The binder covers a surface of helix, loop and strand on an ArsR/SmtB family transcription factor from Actinomycetes. It is a nanobody, numbered sequentially along its chain rather than by an antibody scheme. All structures and binding outcomes here are computed, not measured.

Target sequence: MANDPFAILADPVRRRILELLVGAERPAGELVKVIGDEFGIGQPAVSMQLRTLREAGCCRVRAVGSTRWYGLESAGLQGVAQWLAGLSGEPNGQSQTE

Starting nanobody: DVQLVESGGGLVQPGGSLRLSCAASGRPISTYTMGWFRQAPGKEREFVVAINPFETAYDAVSLEGRFTISRDNAKNTVYLQINSLRPEDTAVYYCASLYYSPDDDGRQKFTPLYWGQGTLVTVSS

On the target, the surface includes helical residues E19, L20, V22, E30 and V34, a loop from G23 to R26, and strand residues R62, V64 and W69. Mutations are always in the binder, and each trial is compared with the best design so far.

## Trial 1

Q: What do F54→K in CDR2 and D103→I in CDR3 do?

A: Together they are expected to hurt. F54 lies against target L20, R26, E30 and V34, while D103 only grazes V64. The variant has no reliable pose. Lysine may suit that partly hydrophobic patch poorly, but either mutation could be responsible.

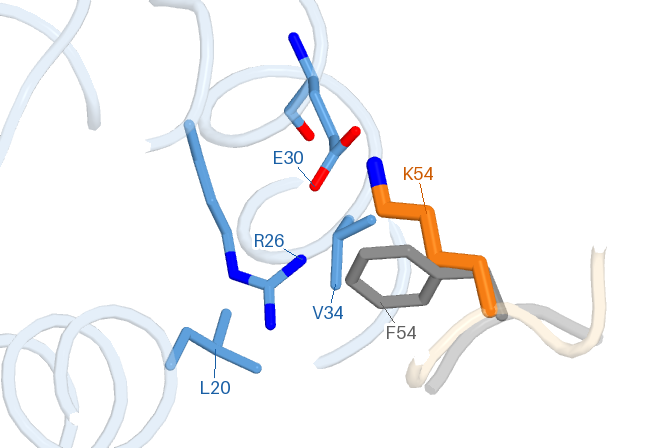
F54→K on the earlier pose, near target L20, R26, E30 and V34, with the old side chain gray, the new one orange and target residues blue. Throughout, dashed lines are the polar contacts of just the one model drawn; the discussion ignores those that don't recur across predictions.

## Trial 2

Q: How does G106→H in CDR3 fare?

A: Predicted binding is weaker. G106 just brushes target V64, and the histidine variant cannot be placed with confidence. The loop may need glycine's flexibility or lack of bulk.

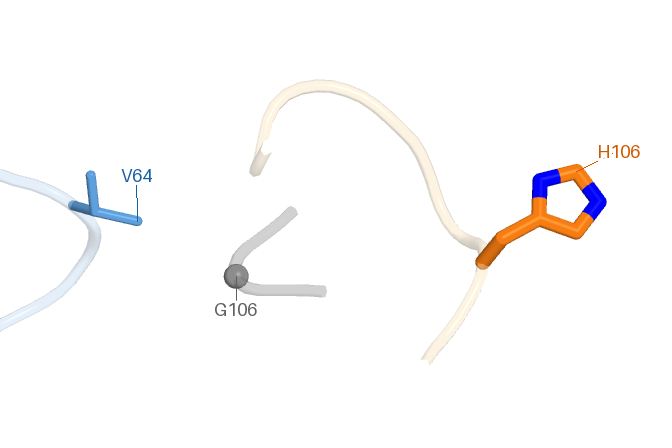
G106→H on the earlier pose, near target V64.

## Trial 3

Q: What follows from P53→A in CDR2?

A: It is predicted to be harmless, but no improvement, and is not kept. Proline rests on target R26, whereas alanine skims V22. Binder Y58 gains packing on A24 and R26 and a hydrogen bond to R26, while binder P102 leaves V64. These shifts may cancel out.

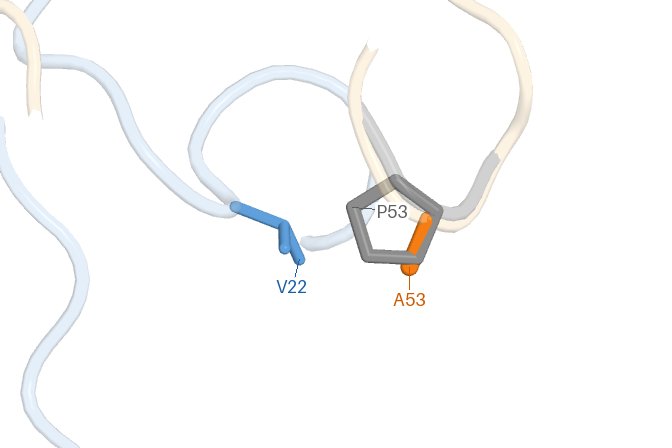
P53→A near target V22, with the old binder laid onto the new pose.

## Trial 4

Q: What is the effect of P102→F in CDR3?

A: Predicted affinity falls. P102 nestles against target V64 and W69, and its backbone hydrogen-bonds to R62. With phenylalanine the pose is uncertain. Proline's compact, rigid ring probably fits this spot and shapes the loop.

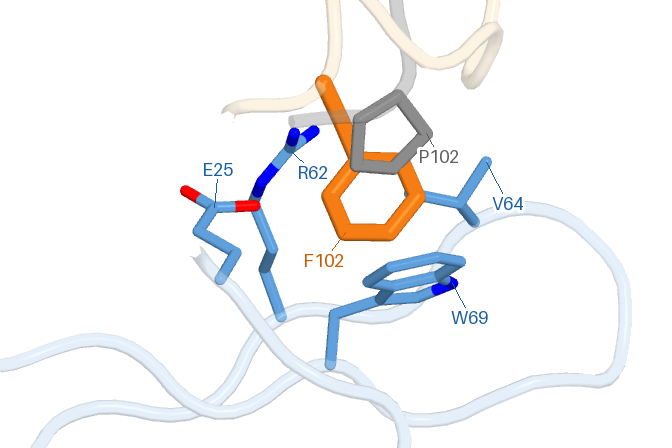
P102→F on the earlier pose, near target E25, R62, V64 and W69.

## Trial 5

Q: How does R27→H in CDR1 turn out?

A: It is computed to be unfavorable. Binder R27 has no lasting contact with the target, and the variant has no dependable pose, so contacts do not explain the result.

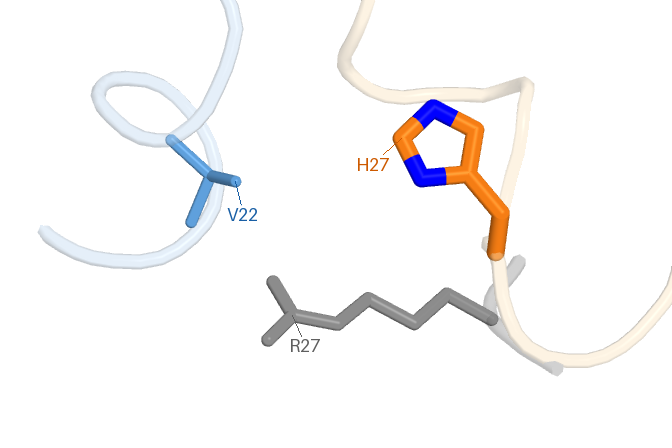
R27→H on the earlier pose, near target V22.

## Trial 6

Q: What happens with F54→W in CDR2 and G106→S in CDR3?

A: Predicted binding is weaker, and the pose is unresolved. Tryptophan may be too large for F54's place among target L20, R26, E30 and V34, or serine may disturb the loop beside V64. The two effects cannot be separated.

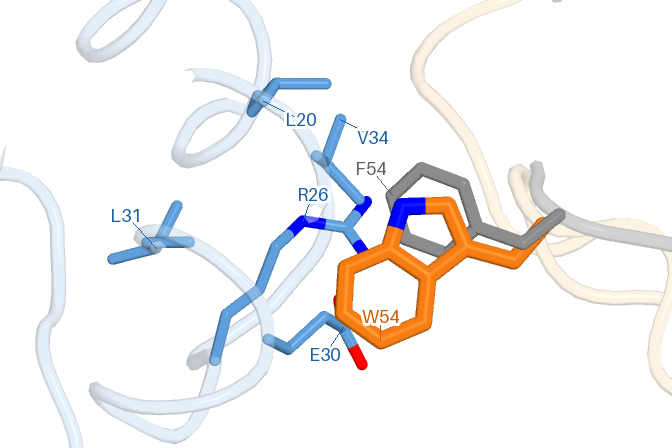
F54→W on the earlier pose, near target L20, R26, E30, L31 and V34.

## Trial 7

Q: How do T31→E in CDR1 and P53→R in CDR2 fare?

A: The pair is predicted to be harmful. T31 touches target E19 and P53 touches R26, so each mutation could bring like charges together. With no trustworthy pose and no test of either alone, repulsion is only a possibility.

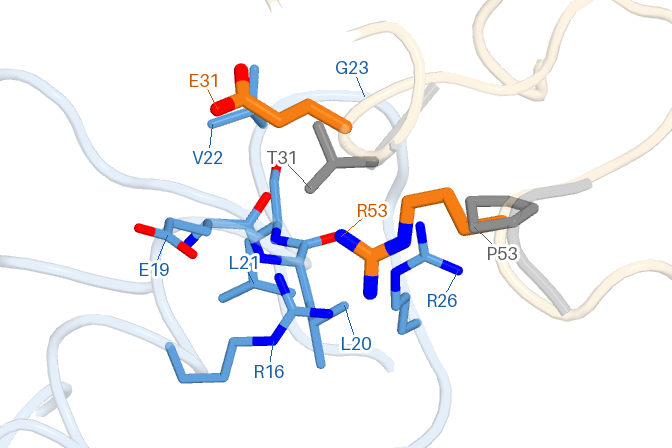
T31→E and P53→R on the earlier pose, near target R16, E19, L20, V22 and R26.

## Trial 8

Q: What comes of D104→E and G106→Q, both in CDR3?

A: Predicted affinity falls. D104 lightly touches target R62 and V64, and G106 grazes V64. The variant's placement is uncertain. Both mutations add bulk, though losing glycine could be enough to explain the result.

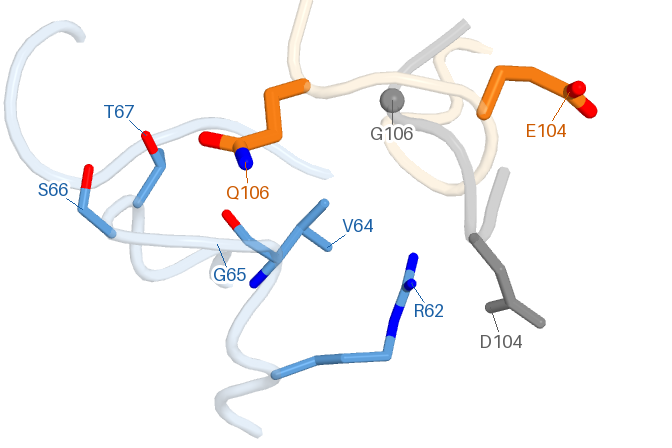
D104→E and G106→Q near target R62, V64, G65, S66 and T67.

## Trial 9

Q: What do R27→F in CDR1 and Y100→K in CDR3 do?

A: They are expected to hurt. Y100 forms backbone-to-backbone hydrogen bonds with target G23 and E25, and leans on A24 and W69. R27 makes no stable contact, yet replacing it was unfavorable in trial 5. With no reliable pose, lysine cannot be singled out.

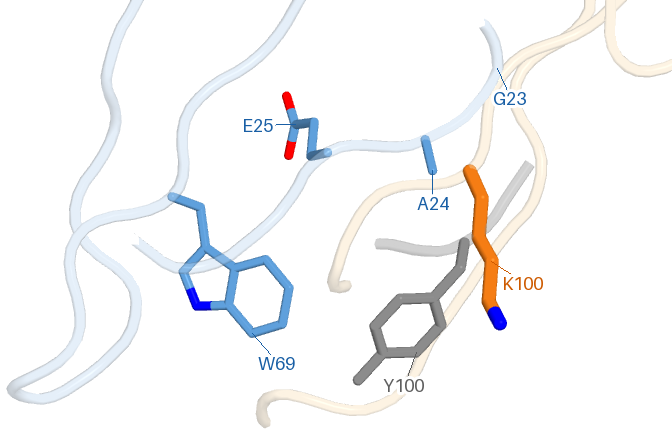
Y100→K near target G23, A24, E25 and W69.

## Trial 10

Q: What is the effect of G106→D in CDR3?

A: Predicted binding is weaker. Glycine's faint touch on target V64 gives way to an uncertain pose. Since aspartate and histidine are each unfavorable alone, the loss of glycine probably matters more than the chemistry replacing it.

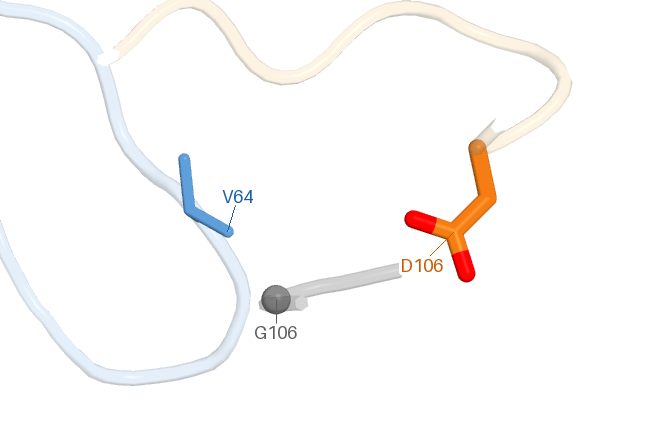
G106→D on the earlier pose, near target V64.

## Trial 11

Q: How does Y99→G in CDR3 turn out?

A: It is computed to be unfavorable. Y99 lies along target G23, A24 and E25, and the glycine variant finds no convincing pose. Removing the ring likely takes away a broad surface for packing against this loop.

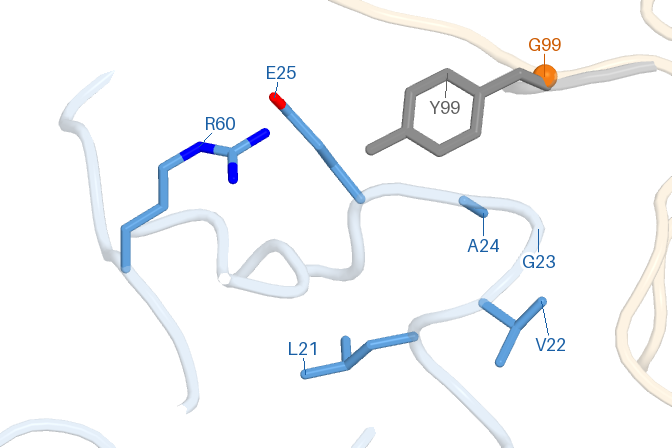
Y99→G on the earlier pose, near target V22, G23, A24, E25 and R60.

## Trial 12

Q: What follows from Y100→S in CDR3?

A: Predicted affinity rises sharply, and this becomes the best design so far. Serine gives up tyrosine's packing on target A24 and W69 but keeps the backbone hydrogen bonds to G23 and E25. A small side chain may let the two backbones settle together more comfortably.

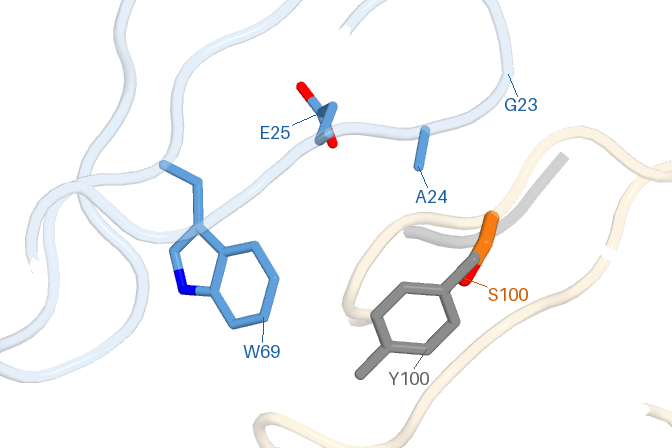
Y100→S near target G23, A24, E25 and W69.

## Trial 13

Q: What happens with P28→S in CDR1 and Q108→I in CDR3?

A: The pair is expected to help, and both are carried forward. Neither residue at position 28 stays in contact with the target. Q108 only grazes target W69, while isoleucine packs against it. A hydrophobic side chain suits that aromatic ring, but neither mutation can be credited alone.

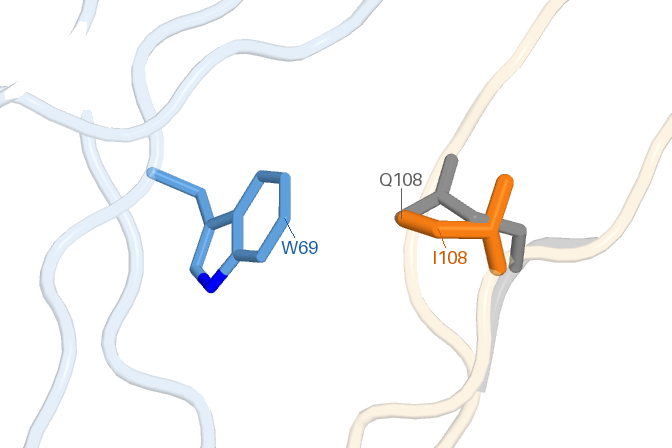
Q108→I near target W69.

## Trial 14

Q: How does P53→M in CDR2 fare?

A: Predicted binding is stronger, so the mutation is kept. P53 by now only brushes target R26, whereas methionine packs against L20. Binder Y99 gains contact with V22, and binder F54 loses R26. A long, flexible, nonpolar side chain seems to reach the leucine where proline and alanine do not.

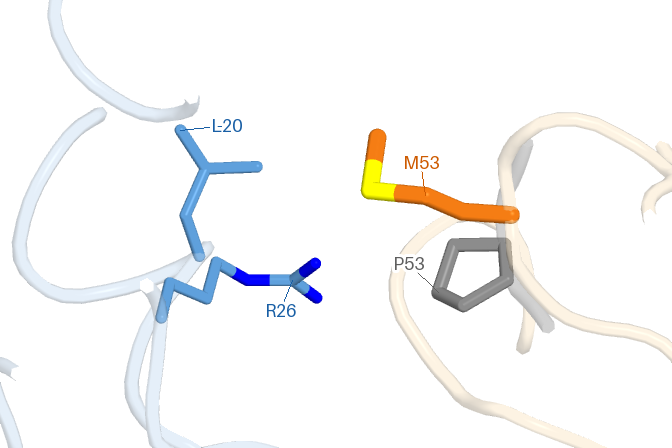
P53→M near target L20 and R26.

## Trial 15

Q: What is the effect of S100→L in CDR3?

A: Predicted affinity falls steeply. The backbone hydrogen bonds to target G23 and E25 survive, and binder Y99 gains one to the E25 backbone, but binder I108 loses W69. As with tyrosine, bulk at position 100 may crowd the interface.

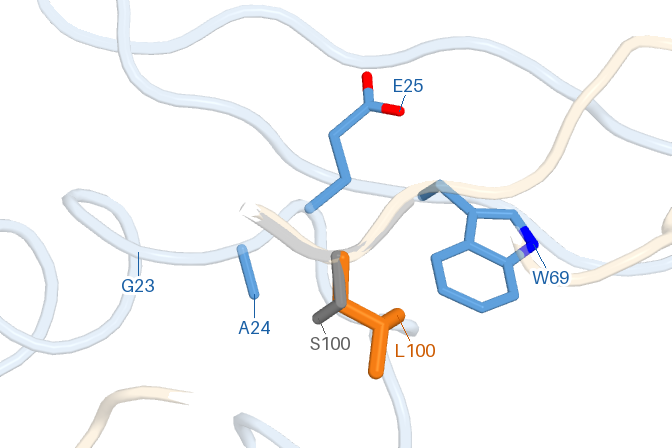
S100→L near target G23, A24, E25 and W69.

## Trial 16

Q: What comes of Y99→T in CDR3?

A: It is predicted to be very harmful. Y99 now spans target V22, G23, A24 and E25, and the threonine variant has no dependable pose. Like glycine, threonine is probably too small to cover this stretch.

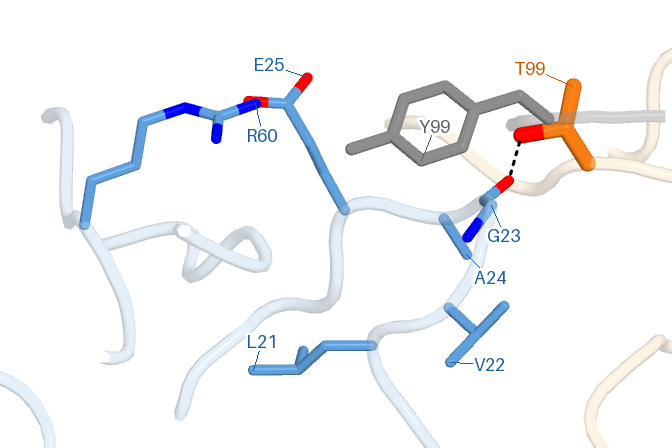
Y99→T near target V22, G23, A24, E25 and R60.

## Trial 17

Q: How does S101→D in CDR3 turn out?

A: Predicted binding is much weaker. S101 sits against target E25, so aspartate would place one negative charge beside another. Repulsion is plausible, though the variant's pose is too uncertain to show it.

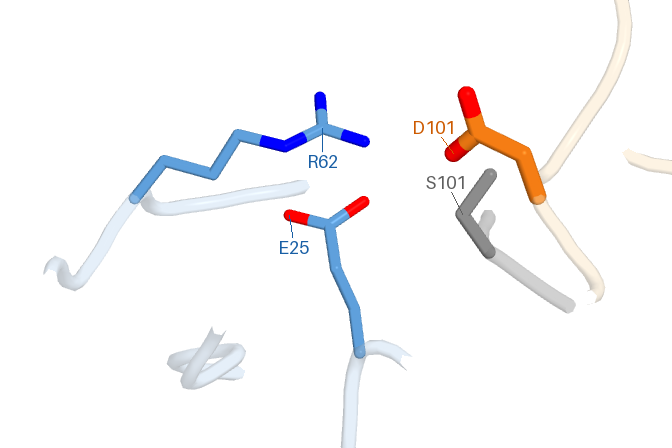
S101→D on the earlier pose, near target E25 and R62.

## Trial 18

Q: What follows from I108→T in CDR3?

A: Predicted affinity is about unchanged, and isoleucine stays. I108 packs against target W69, while threonine makes no lasting contact. That packing therefore seems dispensable, and probably does not by itself explain trial 13 or trial 15.

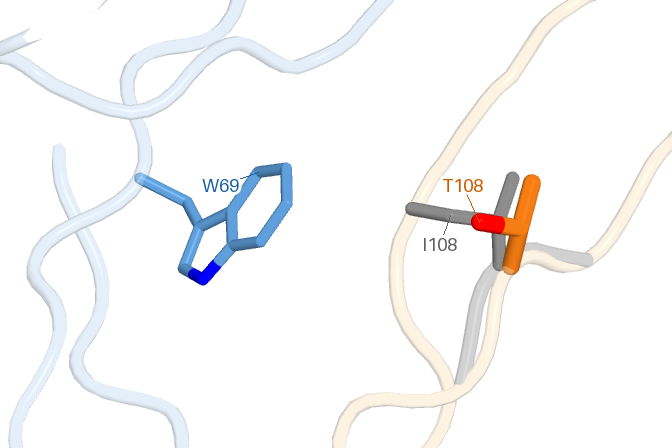
I108→T near target W69.

## Trial 19

Q: What does Y99→F in CDR3 do?

A: It is computed to be neutral, and tyrosine stays. Phenylalanine covers the same target residues, V22, G23, A24 and E25. The ring appears to matter, and the hydroxyl very little.

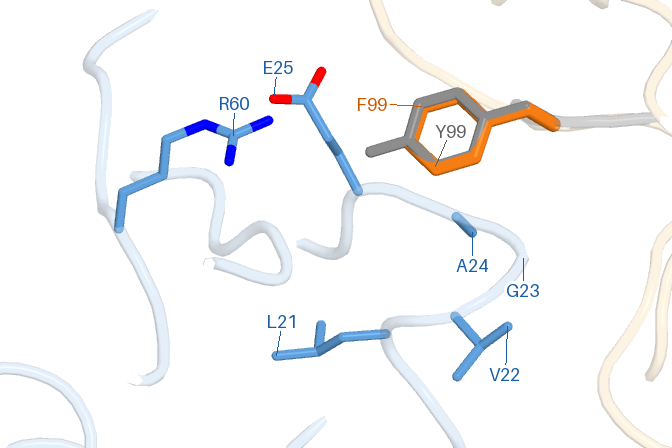
Y99→F near target V22, G23, A24, E25 and R60.

## The resulting design

The best design overall comes from trial 14 and carries P28→S, P53→M, Y100→S and Q108→I. Its predicted binding is far stronger than the starting nanobody's, and its interface is modelled with confidence.

Final nanobody: DVQLVESGGGLVQPGGSLRLSCAASGRSISTYTMGWFRQAPGKEREFVVAINMFETAYDAVSLEGRFTISRDNAKNTVYLQINSLRPEDTAVYYCASLYSSPDDDGRIKFTPLYWGQGTLVTVSS

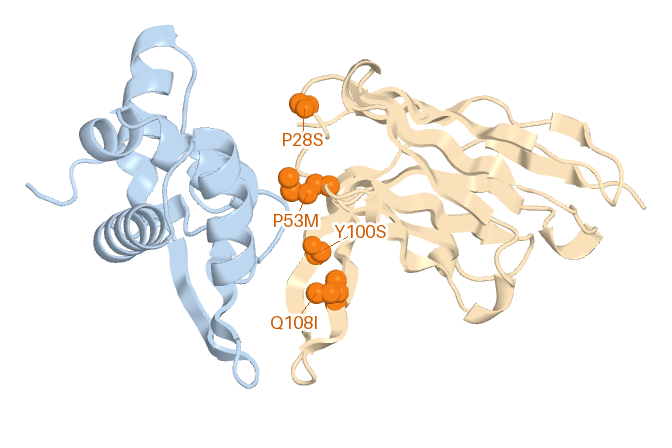
The whole final complex, with the target pale blue, the binder pale orange and side chains that differ from the start as orange spheres.

## What this target wants

The predictions favor a CDR3 that lies closely along the target's loop. Binder position 99 needs an aromatic ring, tyrosine or phenylalanine, across target V22 to E25. Position 100 does best with a small serine, its backbone bonded to G23 and E25. Binder S101 rests on E25, and P102 packs against E25, V64 and W69 while bonding to R62 through its backbone. Position 108 accepts isoleucine or threonine.

On the helical side, the predictions favor methionine at binder position 53 against target L20. Binder F54 covers E30 and V34, though it was never replaced alone. In CDR1, binder T31 touches target L20 and bonds to R26 through its backbone, while Y32 touches G23.

The predictions argue against small residues at binder position 99, bulk at 100, a negative charge at 101 and phenylalanine at 102. They also favor keeping binder G106 and R27, although these make little or no contact with the target.